# A nanobody interface with bacterial 50S ribosomal protein L6

Target, 50S ribosomal protein L6: MPKTKTFIATITPATIEKGDTTENVRYSKLPGATVQKRGRGGKMETITRTVMAFGRKNAAVANILRPGKPVVLECSFRGGMILIEGKGKATKAAKAA

Starting nanobody (VHH): QVQLVESGGGLVQAGGSLRLSCAASGYTFSIANMGWFRQAPGKEREGVAAMMLMYGFRLYADSVKGRFTISRDKGKNTVYLQMDSLKPEDTATYYCAAALDTGDDDDKKQWGQGTQVTVSS

Predicted starting complex, target first:
Amino acid sequence: MPKTKTFIATITPATIEKGDTTENVRYSKLPGATVQKRGRGGKMETITRTVMAFGRKNAAVANILRPGKPVVLECSFRGGMILIEGKGKATKAAKAA
Amino acid sequence: QVQLVESGGGLVQAGGSLRLSCAASGYTFSIANMGWFRQAPGKEREGVAAMMLMYGFRLYADSVKGRFTISRDKGKNTVYLQMDSLKPEDTATYYCAAALDTGDDDDKKQWGQGTQVTVSS
Repeated sequence: MPKTKTFIATITPATIEKGDTTENVRYSKLPGATVQKRGRGGKMETITRTVMAFGRKNAAVANILRPGKPVVLECSFRGGMILIEGKGKATKAAKAA
Repeated sequence: QVQLVESGGGLVQAGGSLRLSCAASGYTFSIANMGWFRQAPGKEREGVAAMMLMYGFRLYADSVKGRFTISRDKGKNTVYLQMDSLKPEDTATYYCAAALDTGDDDDKKQWGQGTQVTVSS
């Protein structure tokens, strides 16, 4: 099995849904989020996709996810969805300013 | 390739219940999501319920919320669809589907053969 690959993306939520799974995992769901990432060939591209964050990775980012606000995050693809794996550098730099 | 084996369809009176099951087999791939779609004659295939296996996250079509429950055997690639309070409009061929965890930005699905659910008045 391949190891999980991650990528840096700028995520702009459209709406944010929060809840717990029936297995008591806290999540944020971002349907229709704007995703700006590096595509094939290395060029920046913009797509629309459902983005999710679960558990401790959700806890790390839930307070910085807001509709309409772009945030730089580390992400992965899983089964047709994009999962948040952690914060990106630009988000940390913006807080320090 | 992942192979999906469905069972549990049949004929039932309105207000009745059925339980569908789907076991995934075939090795070499992780399955990210499993779920159920349905298609009635003359209609587009539509999603009914789905589960992200890693976290137990469940999704339902609005038309089945509160009546259908997706579940799984933990640690196995088997999902179930408990269908309660069945209505004639639930009549359709029900397909199990699995979204593979390829690590790439693709939407590959594997499909079962389908099982007929018929709800009479």

Residues are numbered sequentially along each chain, not by an antibody scheme. All structures and outcomes were computed, and none was measured in an assay.

The site combined a largely hydrophobic patch on the target's strands (Thr21, Tyr27, Met52, Phe54, Met81 and Leu83) with two loops, Thr22–Glu23 and Gly79–Gly80. The binder's CDR2 covered the patch with its own Met52, Tyr55 and Phe57. In CDR3, Asp101 and Asp105 formed salt bridges with target Arg78 and Arg49, respectively. Each step was made on, and compared with, the best design so far, called the working design.

## Around the target's glycine loop

Step 1, Asp107→Val in CDR3, can be thought of as neutral for predicted binding. The aspartate had only grazed target Gly80, and valine did no more than graze Gly79 and Gly80. The charge appeared dispensable, but the substitution was not kept.

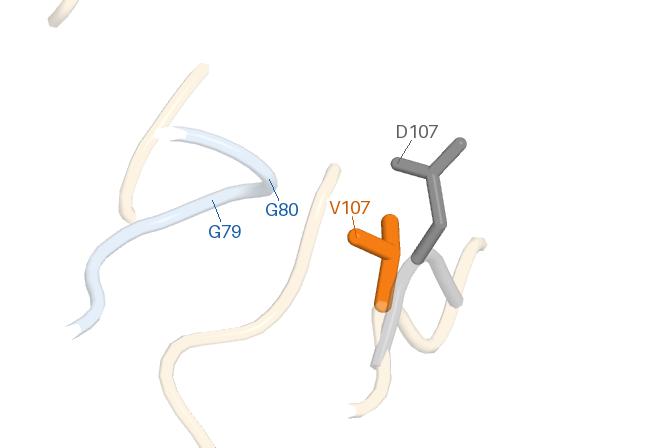
Asp107→Val beside target Gly79 and Gly80, with the old side chain gray, the new one orange and target residues blue. Only one of the repeated predictions is pictured each time, with dashes for its possible hydrogen bonds; some don't hold up in repeat predictions, and the text doesn't count them.

In step 2, Asn33→Ile in CDR1 produced predicted binding about equivalent to that of the working design. A hydrogen bond to the backbone of target Gly79 gave way to packing against the same residue, apparently an even trade. Asn33 stayed.

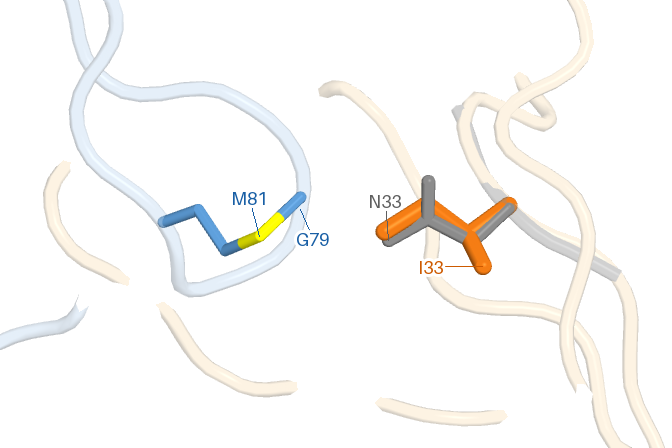
Asn33→Ile with target Gly79 and Met81.

The Asp106→Tyr substitution in step 3 hurt predicted binding. Neither residue at this CDR3 position held a steady contact with the target, and binder Met52 gained packing against target Arg78. The contacts did not explain the decline.

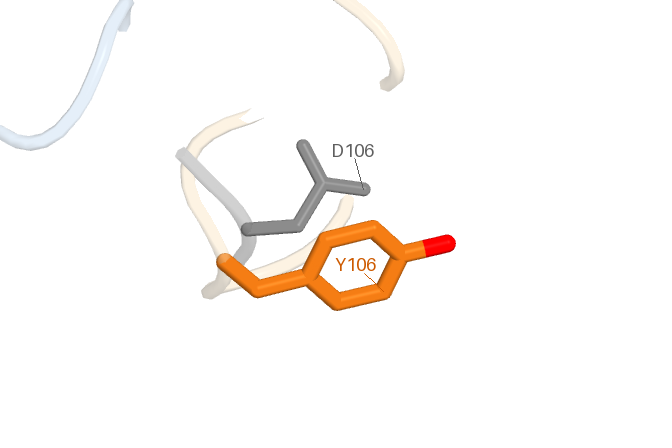
Asp106→Tyr, with no target residue near enough to be drawn.

Step 4, Asp107→Pro, was an upgrade to predicted binding and was carried forward. Where aspartate had skimmed target Gly80, proline rested against both Gly79 and Gly80, and binder Asp105 gained a backbone hydrogen bond to target Arg49. Glycines leave their backbone exposed to a compact ring. Since valine had made little difference, the benefit probably came from proline's shape or rigidity more than from removal of the charge.

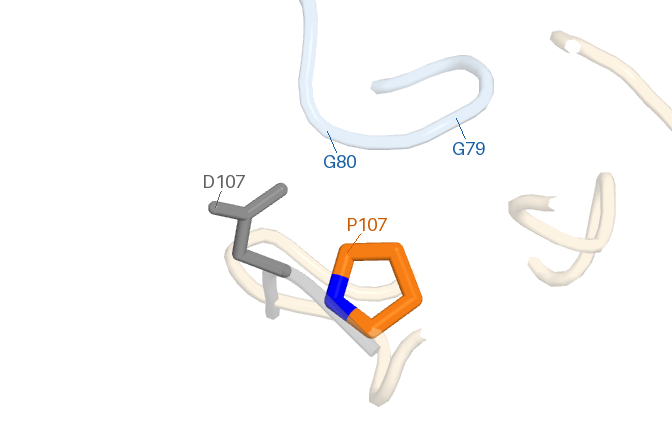
Asp107→Pro with target Gly79 and Gly80.

## Along CDR2 and CDR3

In step 5, Gly56→Leu in CDR2 produced looser predicted binding than the working design. Glycine had lain lightly along target Thr21, Thr22 and Glu23. Leucine packed against Glu23, but binder Tyr55 lost its backbone hydrogen bond to target Thr21, while binder Phe57 and Arg58 lost their packing against Thr21 and Thr22. The added bulk may have shifted CDR2 away from this edge.

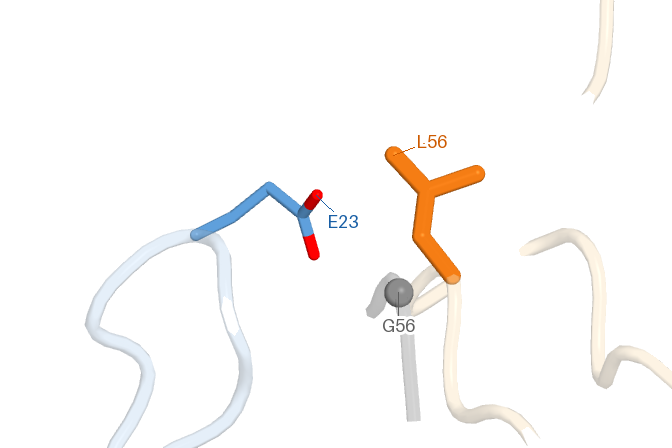
Gly56→Leu with target Glu23.

The Asp104→Trp substitution in step 6 hurt modelled binding. Aspartate had brushed target Phe77 and Gly80, whereas tryptophan lay against target Arg40, and binder Asp105 gained a salt bridge to target Lys37. Both new partners were outside the original site, suggesting that the large ring drew CDR3 into a less favorable position.

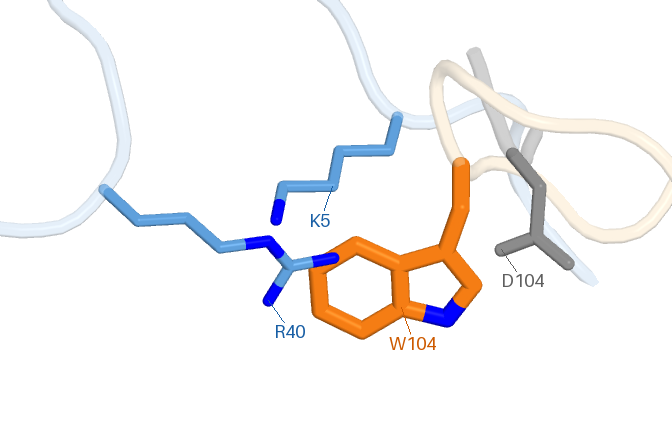
Asp104→Trp with target Lys5 and Arg40.

Step 7, Tyr55→Leu + Leu59→Pro + Pro107→Leu, amounted to a severe downgrade in predicted binding. Tyr55 had packed against target Phe54 and made a backbone hydrogen bond to Thr21, Leu59 had just reached target Lys29, and Pro107 had covered the glycine loop. The variant could not be placed reliably on the target, so its contacts were unknown, and no single substitution could be blamed.

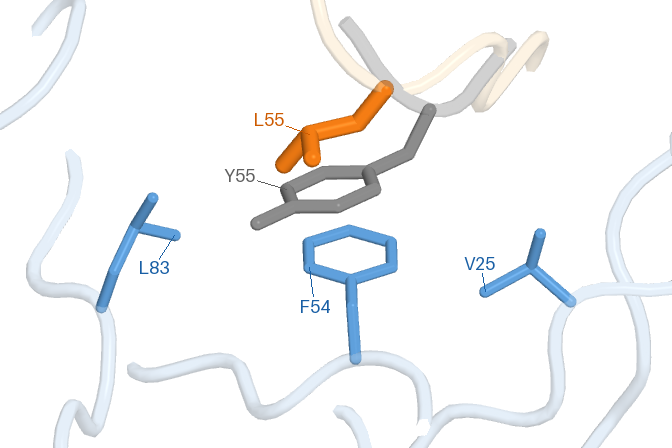
Tyr55→Leu with target Val25, Phe54 and Leu83.

In step 8, Phe57→Tyr produced tighter predicted binding and entered the working design. The ring kept its place against target Thr21, Tyr27, Met52 and Phe54 and added a hydrogen bond to target Lys29. Binder Tyr55 also gained packing against target Val25. Tyrosine probably suited this spot because it preserved the aromatic surface while offering a hydroxyl to the lysine at the patch's rim.

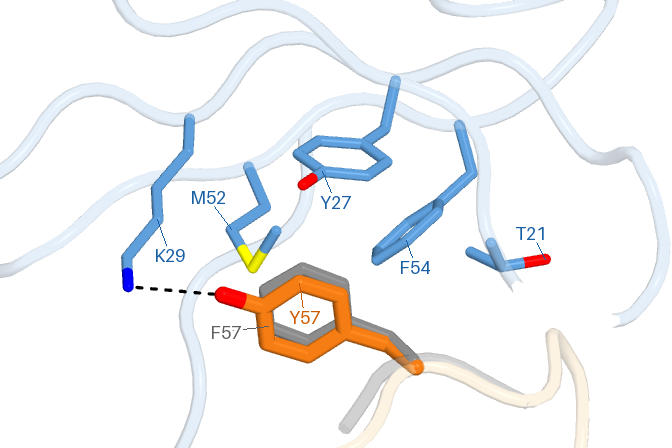
Phe57→Tyr with target Thr21, Tyr27, Lys29, Met52 and Phe54.

The Ala99→Asp substitution in step 9 hurt predicted binding badly. Both residues at this CDR3 position sat against target Gly79, and binder Ala32 gained packing against target Arg78, so the contacts alone did not account for the loss. A plausible cause was the cost of stripping water from a carboxylate that gained no charged partner.

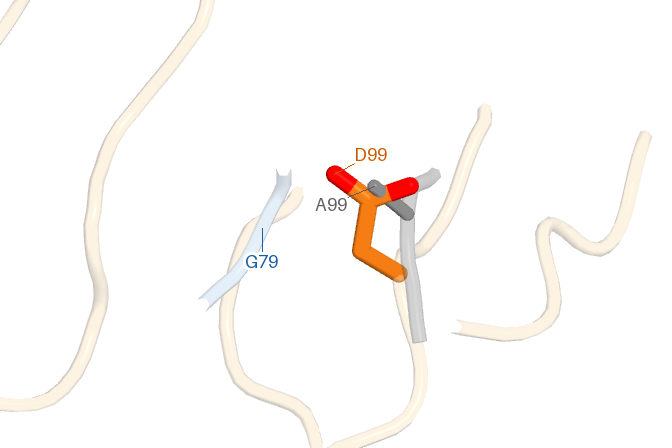
Ala99→Asp with target Gly79.

Step 10, Arg58→Gln, can be regarded as neutral for computed binding and was not kept. Glutamine preserved the packing against target Thr22 but lacked arginine's hydrogen bond to it, which suggested that this bond contributed little.

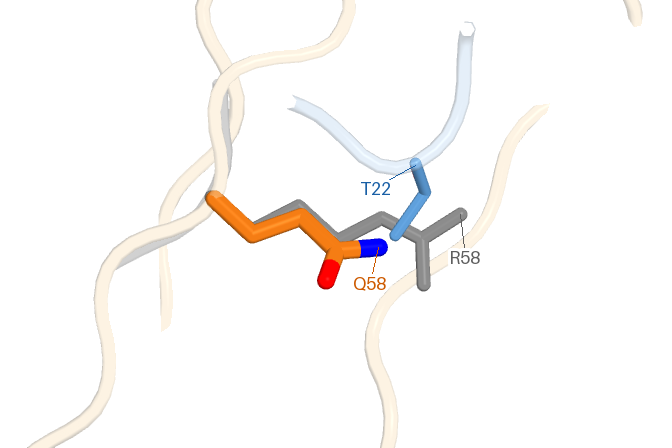
Arg58→Gln with target Thr22.

In step 11, Leu59→Ile gave much the same predicted binding as the working design. Leucine's glancing contact with target Lys29 disappeared, and isoleucine found no steady partner. The position seemed peripheral, and Leu59 remained.

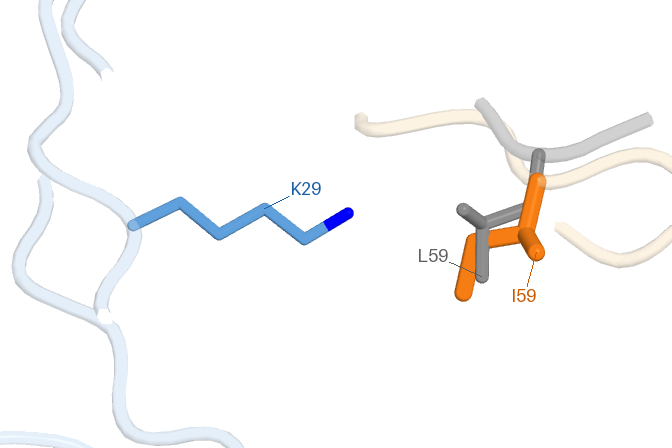
Leu59→Ile with target Lys29.

## CDR3 near target Phe77, and the CDR2 margin

The Gly103→Leu substitution in step 12 hurt predicted binding. Glycine had only just reached target Phe77. Leucine instead packed against target Thr4 and Lys5, and binder Gly56 gained a backbone hydrogen bond to target Thr22. These additions may have come at the expense of a CDR3 conformation that glycine allowed.

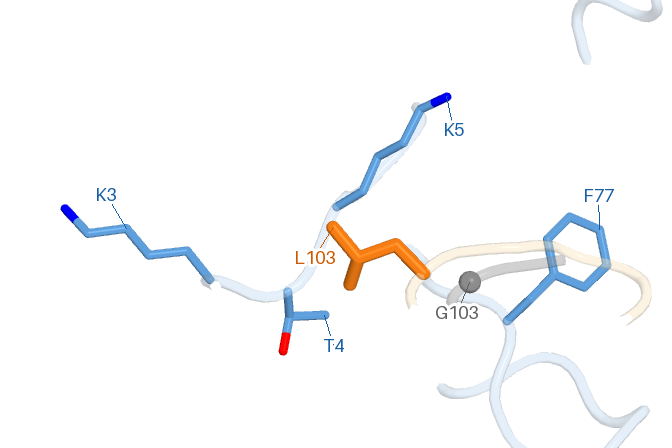
Gly103→Leu with target Lys3, Thr4, Lys5 and Phe77.

Step 13, Met51→Lys + Arg58→Tyr + Ala99→Tyr, was a large downgrade to predicted binding. Beforehand, Met51 had grazed target Glu23, Arg58 had packed and hydrogen-bonded with target Thr22, and Ala99 had sat against target Gly79. No dependable arrangement of the complex emerged afterward. Crowding at position 99 would fit its earlier intolerance of aspartate, but the three effects could not be separated.

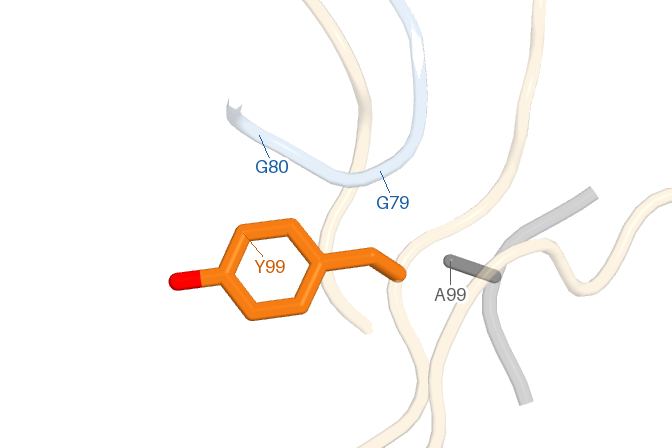
Ala99→Tyr with target Gly79 and Gly80.

In step 14, Asp105→Val produced looser modelled binding than the working design. Valine still lay against target Phe77, but the backbone hydrogen bond to target Arg49 was gone, and binder Pro107 lost its packing against target Gly80. An acidic residue beside that arginine probably helped hold this stretch of CDR3 in place.

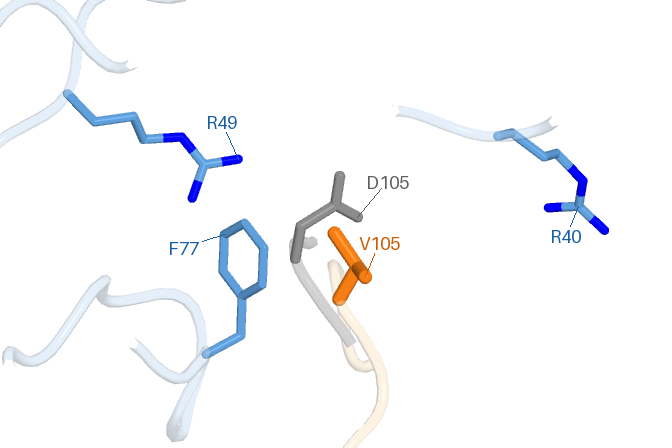
Asp105→Val with target Arg40, Arg49 and Phe77.

The Gly103→Asp substitution in step 15 hurt predicted binding. The light contact with target Phe77 was replaced by packing against target Lys5, and binder Met54 no longer rested on target Arg78. Because a hydrophobic and an acidic replacement had both done worse, glycine's small size or backbone freedom was the likely advantage.

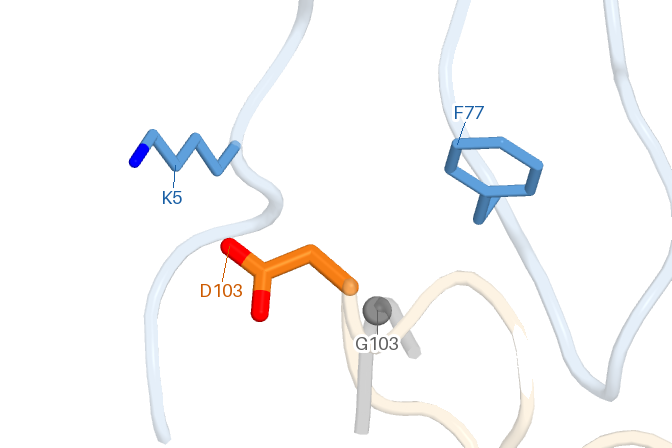
Gly103→Asp with target Lys5 and Phe77.

## The hydrophobic patch and its borders

Step 16, Met54→Glu + Tyr57→Phe + Asp104→Glu, represented a downgrade to predicted binding. Glu54 exchanged methionine's packing against target Arg78 for a salt bridge, and binder Asp101 gained packing against that arginine. Phe57 kept the ring contacts but lost the hydrogen bond to target Lys29, while Glu104 grazed target Phe77 and no longer Gly80. Elsewhere, binder Ala99 and Pro107 lost their packing against target Gly79, and binder Asp105 its backbone hydrogen bond to target Arg49. Reversing step 8 probably contributed, although its share was not isolated.

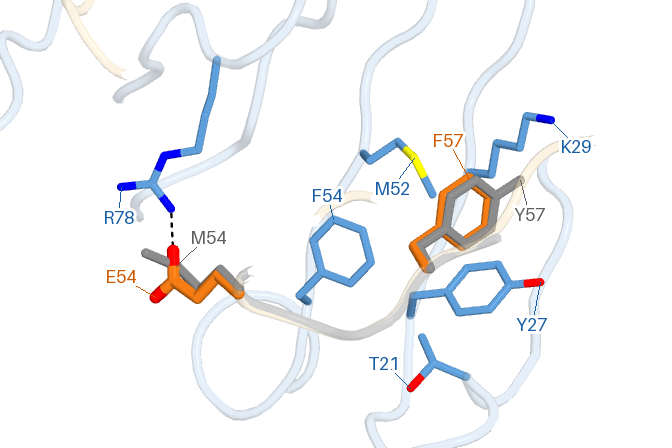
Met54→Glu + Tyr57→Phe with target Thr21, Tyr27, Lys29, Met52, Phe54 and Arg78.

In step 17, Tyr57→Leu produced far looser predicted binding than the working design. Leucine still met target Thr21, Tyr27, Met52 and Phe54, but it made no hydrogen bond to Lys29, and binder Tyr55 lost its packing against target Val25. Phenylalanine had lacked those two contacts at a smaller cost, which suggested that a flat aromatic ring fitted the patch better than a branched aliphatic chain.

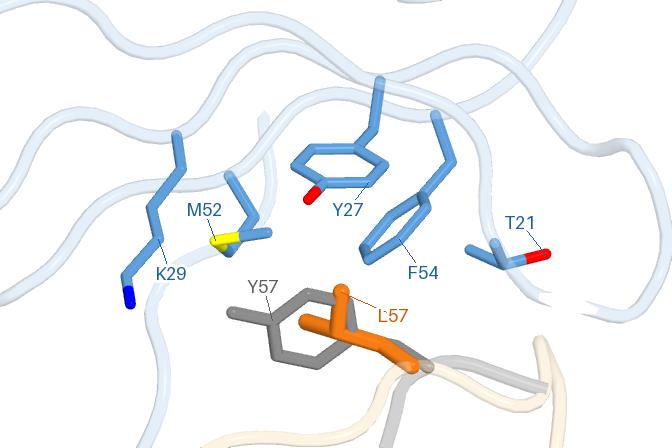
Tyr57→Leu with target Thr21, Tyr27, Lys29, Met52 and Phe54.

The Met52→Tyr + Arg58→Ser + Asp106→Pro combination in step 18 helped predicted binding and was kept. Binder Met52 had packed against target Phe54, Met81 and Leu83. Tyrosine lay against Gly79 and Met81 and hydrogen-bonded to the Gly79 backbone. Ser58 gave up arginine's contacts with target Thr22, and Pro106, like the aspartate before it, had no steady partner. Binder Asp105 traded its backbone hydrogen bond to target Arg49 for a salt bridge, while binder Ala99 lost its packing against Gly79. Tyrosine may have satisfied an exposed backbone group, and proline may have stiffened CDR3, but none of the three was tested alone.

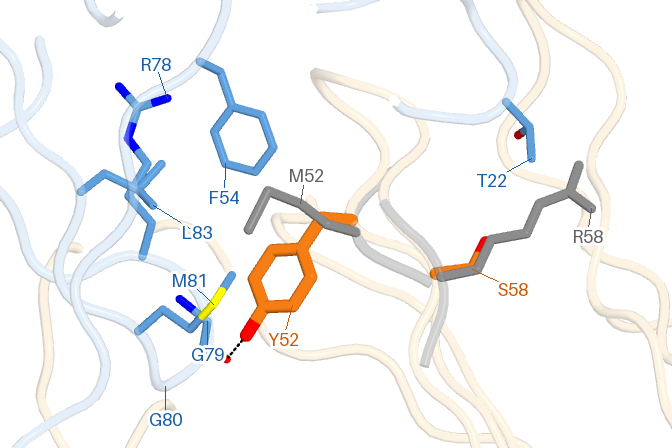
Met52→Tyr + Arg58→Ser with target Thr22, Phe54, Arg78, Gly79, Gly80, Met81 and Leu83.

## The whole interface

The best design carried Met52→Tyr + Phe57→Tyr + Arg58→Ser + Asp106→Pro + Asp107→Pro. It was predicted to bind far better than the starting nanobody, and its interface was modelled with confidence.

Final sequence: QVQLVESGGGLVQAGGSLRLSCAASGYTFSIANMGWFRQAPGKEREGVAAMYLMYGYSLYADSVKGRFTISRDKGKNTVYLQMDSLKPEDTATYYCAAALDTGDDPPKKQWGQGTQVTVSS

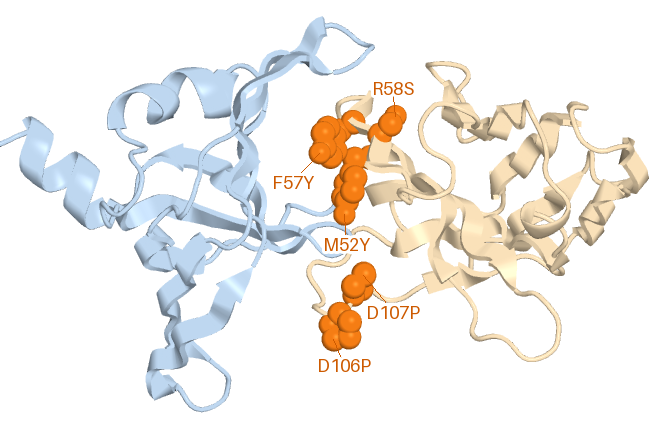
The final complex, with the target pale blue, the binder pale orange and the side chains that differ from the start shown as orange spheres.

The predictions favored an aromatic CDR2 over the target's hydrophobic patch. The clearest preference was for tyrosine at binder position 57, with its ring on the patch and a hydrogen bond to target Lys29. Binder Tyr55 covered target Val25 and Phe54, and binder Tyr52, supported only as part of a combination, reached the backbone of target Gly79.

In CDR3, the predictions favored proline at 107 against the glycine loop and aspartate at 105 beside target Arg49 and Phe77. Around these, binder Met54 and Asp101 engaged target Arg78, binder Asn33 hydrogen-bonded to target Gly79, and framework Arg72 paired with target Glu23. Binder positions 33, 58 and 59 tolerated the single substitutions tried.

The substitutions to avoid, on these predictions, were those that added side chains at binder Gly56 or Gly103, put an acid at Ala99, placed large aromatics at 104 or 106, or removed the ring at 57 or the carboxylate at 105. Single substitutions that reached beyond the site, toward target Thr4, Lys5 or Arg40, came with weaker predicted binding despite their new contacts.